# A helical minibinder against a Streptomycetaceae tetratricopeptide repeat protein

The binder covers a mostly helical surface on a tetratricopeptide repeat protein from Streptomycetaceae, where valine, leucine and alanine lie beside small polar residues and arginines. The binder has 69 residues and meets this surface with its first and third helices.

Target sequence: MLQPLLDDHGDDLNVRRLAARAYFTSAQLGRARQALEQLVTDLPDDSYLRLMLGRTLQRLSLHEQAAPHLKVAAAMTPEFA

Starting binder sequence: SDKSRKAAKEILKELLDFLKKNAKDKADEALQKKLKEIEKSAENASAEVLIKLIEKVLDKYEAVRRKNQ

Computed backbone of the complex, before any changes:
Amino acid sequence: MLQPLLDDHGDDLNVRRLAARAYFTSAQLGRARQALEQLVTDLPDDSYLRLMLGRTLQRLSLHEQAAPHLKVAAAMTPEFA
Amino acid sequence: SDKSRKAAKEILKELLDFLKKNAKDKADEALQKKLKEIEKSAENASAEVLIKLIEKVLDKYEAVRRKNQ
Repeated sequence: MLQPLLDDHGDDLNVRRLAARAYFTSAQLGRARQALEQLVTDLPDDSYLRLMLGRTLQRLSLHEQAAPHLKVAAAMTPEFA
Repeated sequence: SDKSRKAAKEILKELLDFLKKNAKDKADEALQKKLKEIEKSAENASAEVLIKLIEKVLDKYEAVRRKNQ
């Protein structure tokens, strides 16, 4: 079920992860959200990506949308609570 | 690949531009020196090197923010 980007290169996945972190760090929150939504779709079992998406949505003041992602992240990795 | 290099260059440029503009503590000479080193290293860097540079910048910045929270 993994997406074609994983089939191409691990470098593409690494670039996508880094892009999301860079957008979040540089306050490009719309771009961070878009990158993270795609990453979570492609890698649904990665709790850190869910944490980042939830935190991005919090910074956008979209708290109702953020809560389920933060809840899933904490369920997978309790330290993220 | 050429797409990975182009993406990494854009990411790094935007990240460095943000950090230069938003580095309010000019007394953080280690950060300023690191930003200059990274700019120079990036001029002719491969995609792999650019990715490592981005990761180093993000790791450093995230660590500083965590301590200042």

All structures and binding outcomes here are computed predictions, not measurements. Each variant is made from, and compared with, the working design, meaning the best binder up to that point.

## Helix 3 and its neighbors around target Arg21

Ala7Leu/Leu58Asn changes binder Ala7, which grazes target Val15, and binder Leu58, which rests against target Arg21, Ala22 and Thr25. The predicted consequence is greatly weakened binding. No reliable bound arrangement emerges. Asparagine may be too polar to replace leucine here, but its effect cannot be separated from that of Ala7Leu.

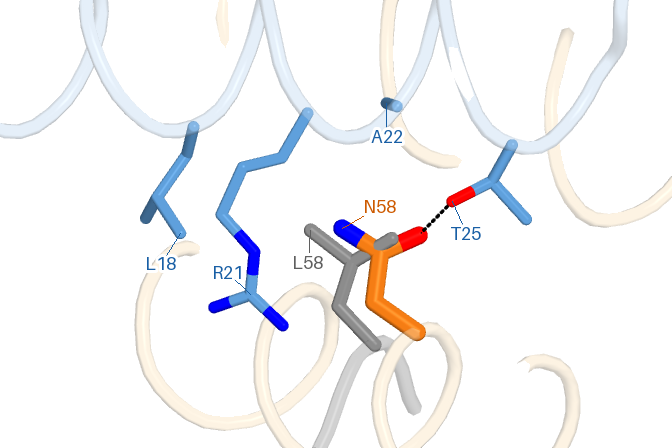
Leu58Asn is shown with the old side chain in gray, the new one in orange, and target Leu18, Arg21, Ala22 and Thr25 in blue. Throughout, dashed lines are the polar contacts of just the one model drawn; the description keeps to bonds found in a majority of the models.

Leu58Trp alone replaces the same leucine over target Arg21, Ala22 and Thr25. Modeled binding shows a large loss relative to the working design. The binder cannot be placed with confidence, suggesting that the indole ring is too bulky for this spot.

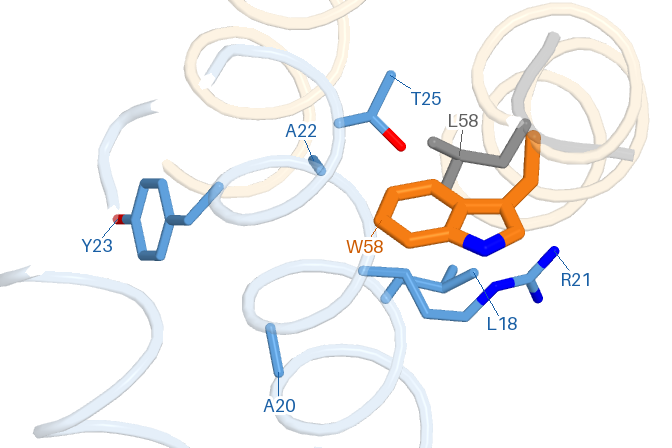
Leu58Trp is overlaid on the earlier pose, near target Leu18, Arg21, Ala22 and Thr25.

Glu55Pro/Leu58Phe alters that leucine together with binder Glu55, which lies against target Leu18. The variant is expected to fall far short of the working design in binding. Its placement is uncertain. Proline lacks the backbone amide hydrogen that a helix uses and may distort helix 3, although the phenyl ring could also be responsible.

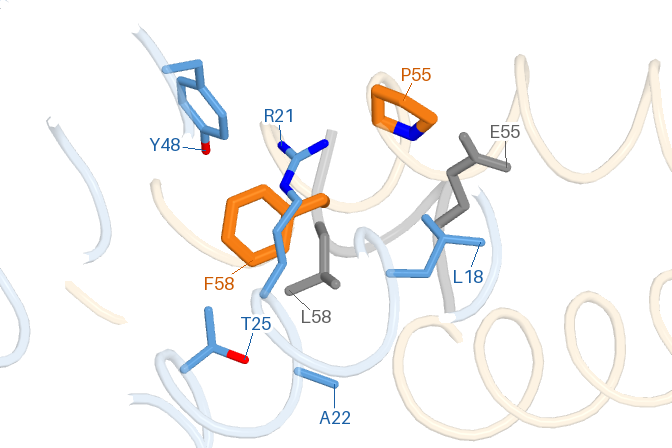
Glu55Pro/Leu58Phe appears with target Leu18, Arg21, Ala22, Thr25 and Tyr48.

Ile54Met/Leu58Tyr changes binder Ile54, another partner of target Leu18, along with the leucine over target Ala22. Much weaker binding is predicted. No dependable complex results, perhaps because a flexible methionine and a broad ring fit less closely than the branched pair they replace.

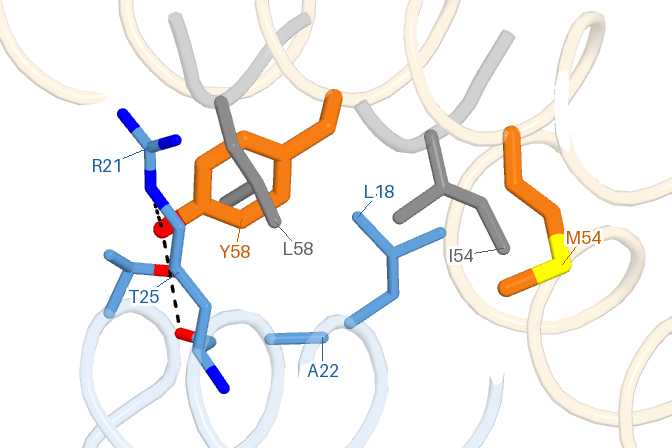
Ile54Met/Leu58Tyr is drawn beside target Leu18, Arg21, Ala22 and Thr25.

Glu62Tyr replaces a binder glutamate that forms a salt bridge with target Arg21. The computed result is a large loss in binding relative to the working design. The new contacts cannot be assigned, but neutral tyrosine cannot keep the charge pairing, which may help position helix 3.

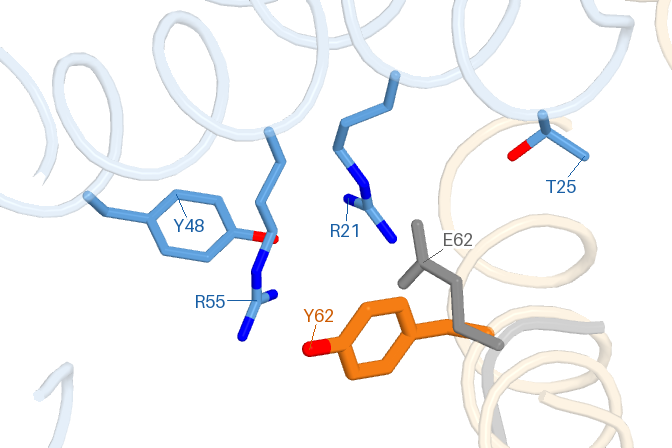
Glu62Tyr is superimposed on the earlier pose, with target Arg21, Thr25, Tyr48 and Arg55.

Leu58Phe, now alone, puts a ring where leucine meets target Arg21, Ala22 and Thr25. This variant is expected to bind far less well than the working design. The ring touches target Leu18, Arg21 and Ala22, and the binder shifts, losing contacts that include its Glu14 salt bridge to target Arg31 and its Ile51 packing against target Val15. The ring seems to fit only at a cost elsewhere.

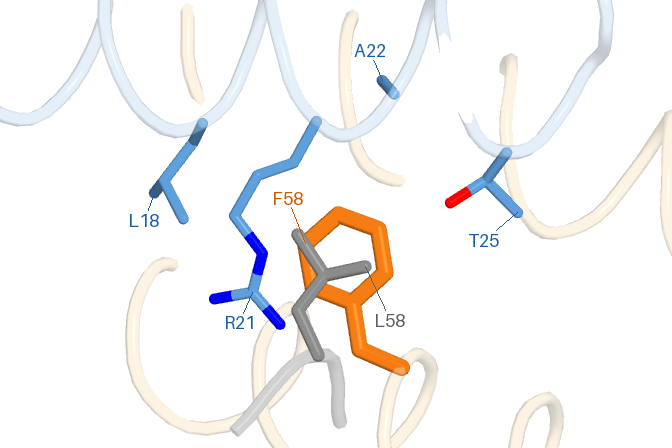
Leu58Phe is shown with target Leu18, Arg21, Ala22 and Thr25.

Ile11Phe/Leu58Tyr changes the same leucine and binder Ile11, which reaches target Ala19 from helix 1. The predicted consequence is sharply weakened binding. No clear binding mode is found. Both original residues face target alanines, whose small size may bring the helices too close for rings.

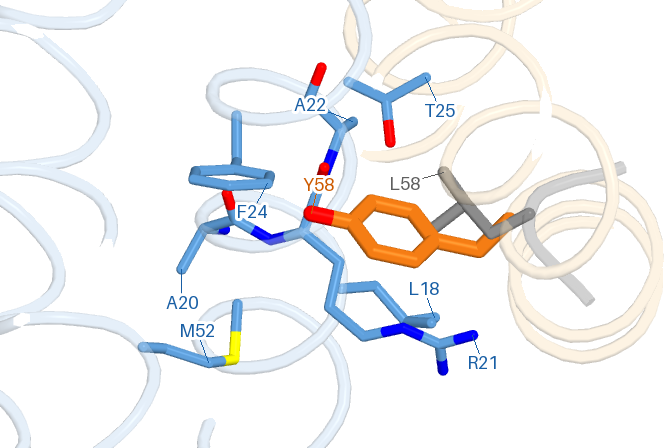
Leu58Tyr is laid onto the earlier pose, among target residues including Arg21, Ala22, Phe24 and Met52.

## Positions in and behind the face near target Leu18

Leu53Ala shortens a helix 3 residue that has no lasting contact with the target. Modeled binding shows a gain, and this variant becomes the working design. Binder Ala53 also makes no steady contact, but the binder moves, bringing its Ile11 onto target Leu18 and its Leu15 onto target Ala22. The salt bridge to target Arg31 and some helix 3 packing are lost. The benefit is presumably indirect, perhaps through altered packing among the binder's helices.

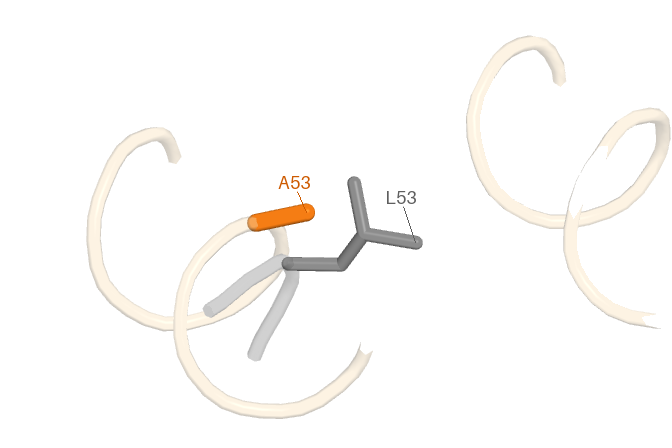
Leu53Ala is shown with the old binder laid onto the new pose and no target residue close enough to draw.

Ala7Gly/Glu55Asp shortens binder Ala7, which brushes target Val15, and binder Glu55, now only loosely touching target Asn14, Leu18 and Arg21. The variant is expected to fall far below the working design in binding. Gly7 has no stable partner, while Asp55 meets target Leu18 and pairs with target Arg21. The binder shifts, and helix 1 loses contact with target Ala19 and its hydrogen bond to target Gln28. Both new residues favor helices less, which may outweigh the added salt bridge.

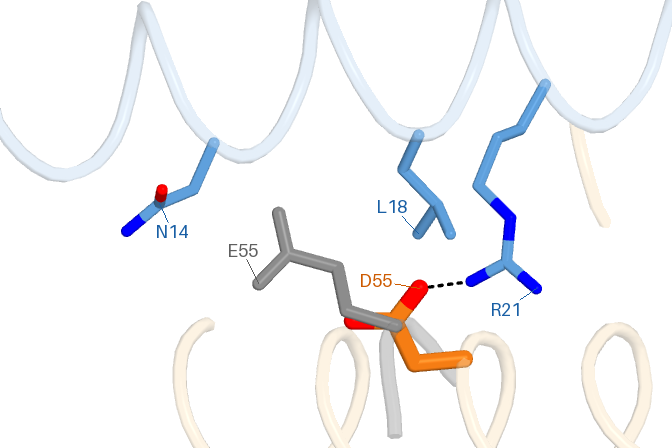
Glu55Asp appears beside target Asn14, Leu18 and Arg21.

Leu15Trp/Ile51Leu changes binder Leu15, lying on target Ala22 and Thr25, and binder Ile51, covering target Asn14, Val15 and Leu18. Greatly weakened binding is predicted. Trp15 keeps the same partners, but Leu51 loses target Asn14, and the hydrogen bond to target Gln28 disappears. Helix 3 gains contacts elsewhere, so a poorer fit at either mutated position is only a tentative explanation.

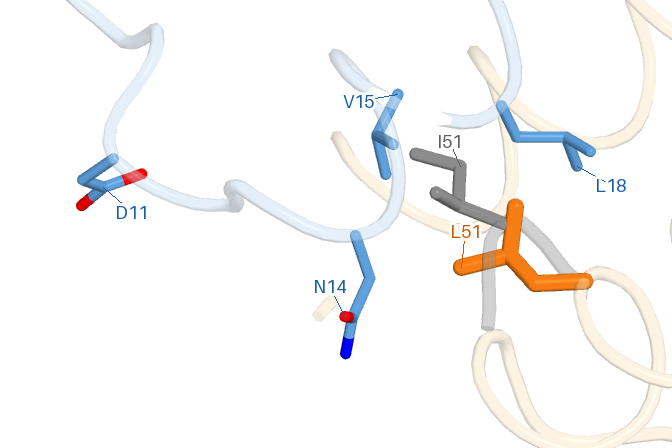
Ile51Leu is drawn with target Asp11, Asn14, Val15 and Leu18.

Ile51Asn puts a polar amide in place of the isoleucine over target Asn14, Val15 and Leu18. The computed result is a loss in binding relative to the working design. Of those partners, Asn51 retains only Leu18. Gains farther along helix 3 apparently fail to offset the lost hydrophobic cover.

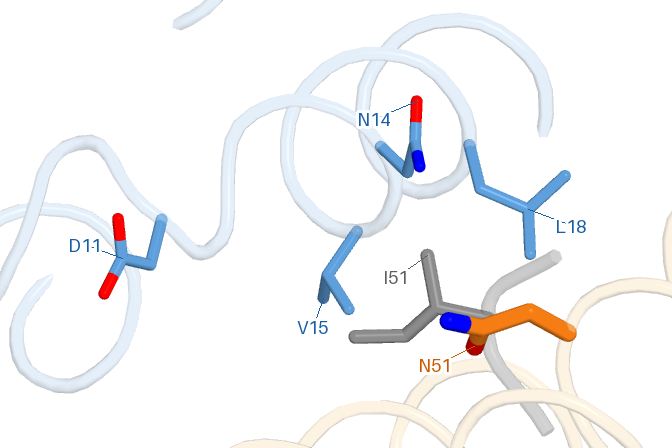
Ile51Asn is shown near target Asp11, Asn14, Val15 and Leu18.

## The ends of the helix 3 contact

Tyr61Phe removes the hydroxyl from a binder ring that leans on target Thr25. The variant is expected to roughly equal the working design in binding and is not carried forward. Phe61 keeps the contact, suggesting that the hydroxyl contributes little.

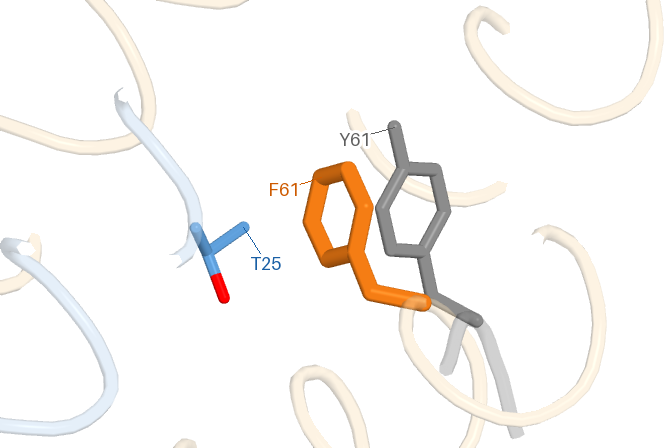
Tyr61Phe is shown beside target Thr25, with the old binder laid onto the new pose.

Ala47Ile/Asp59Ala changes binder Ala47, which skims target Asp11, and binder Asp59, which forms a salt bridge with target Arg21. The predicted consequence is much weaker binding. Ile47 reaches target Asp12 and Val15, Ala59 makes no lasting contact, and the shifted helix 1 loses packing against target Leu18, Thr25 and Ser26. The missing salt bridge is a plausible cause, though it is not tested alone.

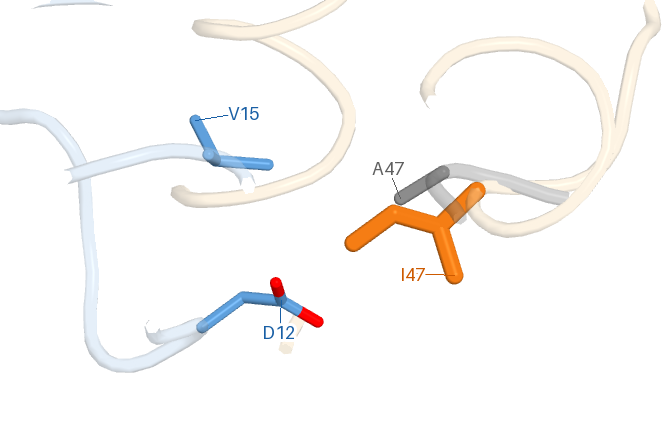
Ala47Ile appears with target Asp12 and Val15, with the old binder overlaid on the new pose.

## The surfaces facing target Thr25 and Leu18

Phe18Tyr/Glu55Lys changes binder Phe18, which sits on target Ser26, and binder Glu55, with its light contacts to target Asn14, Leu18 and Arg21. Modeled binding shows a gain, and both mutations join Leu53Ala in the working design. Tyr18 spans target Thr25, Ser26 and Ala27, while Lys55 lies against target Leu18. The binder shifts, trading some Ile11 and Leu15 packing for hydrogen bonds from its Ser1 and Ser4 to target Asp8. Broader packing by either new side chain could explain the gain.

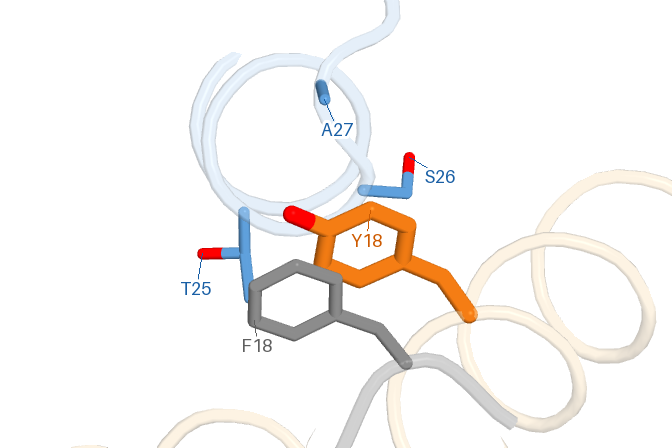
Phe18Tyr is drawn with target Thr25, Ser26 and Ala27.

Leu19Phe enlarges a helix 1 residue that only grazes target Thr25. The variant is expected to bind about as well as the working design, which stays unchanged. Phe19 settles against that threonine, and binder Ile11 and Leu15 regain their packing, but the hydrogen bonds to target Asp8 disappear. These changes may cancel out.

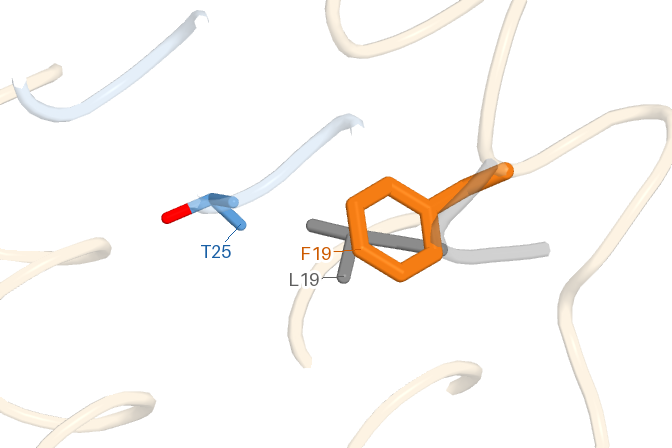
Leu19Phe is shown next to target Thr25.

Leu19Phe/Lys55Met combines that mutation near target Thr25 with replacement of the binder lysine lying on target Leu18. The predicted consequence is strengthened binding, and both mutations are kept. Phe19 again meets target Thr25 with the same exchange of helix 1 contacts, while Met55 extends across target Arg17, Leu18 and Arg21. Since Leu19Phe alone is about neutral, methionine likely supplies the gain in this background. It can cover leucine and the arginines' hydrocarbon stems without bringing a positive charge near them.

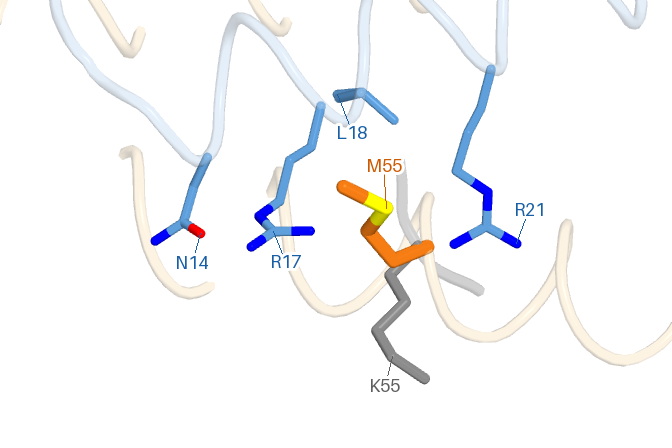
Lys55Met appears with target Asn14, Arg17, Leu18 and Arg21, with the old binder laid onto the new pose.

## The interface as a whole

The best design carries Phe18Tyr/Leu19Phe/Leu53Ala/Glu55Met relative to the start. It is predicted to bind far better than the starting binder, with a confidently modeled interface.

Final binder sequence: SDKSRKAAKEILKELLDYFKKNAKDKADEALQKKLKEIEKSAENASAEVLIKAIMKVLDKYEAVRRKNQ

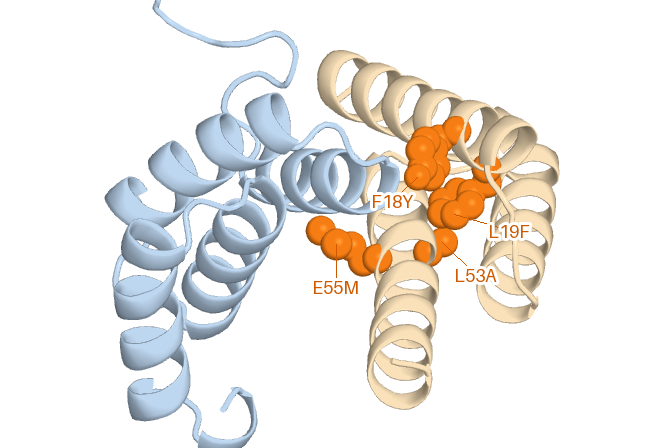
The final complex shows the target in pale blue and the binder in pale orange, with side chains that differ from the start as orange spheres.

The predictions favor an aliphatic center, with binder Ile11, Leu15, Ile51, Ile54, Met55 and Leu58 covering the target helix from Asn14 to Thr25. Binder Tyr18, Phe19 and Tyr61 place rings around target Thr25 to Ala27, although leucine at 19 and phenylalanine at 61 serve about equally where compared. Acidic binder residues at 59 and 62 pair with target Arg21, and binder Ser4, Glu14 and Glu62 hydrogen-bond to target Asp12, Gln28 and Tyr48, respectively. Away from the contact face, alanine is preferred to leucine at binder position 53.

The predictions disfavor aromatic bulk at binder position 58, where every variant lacking leucine fares far worse, as well as asparagine at 51 and tyrosine at 62. Less directly, because the evidence comes from paired mutations, they argue against removing the charge at 59 or placing proline or glycine in the contacting helices.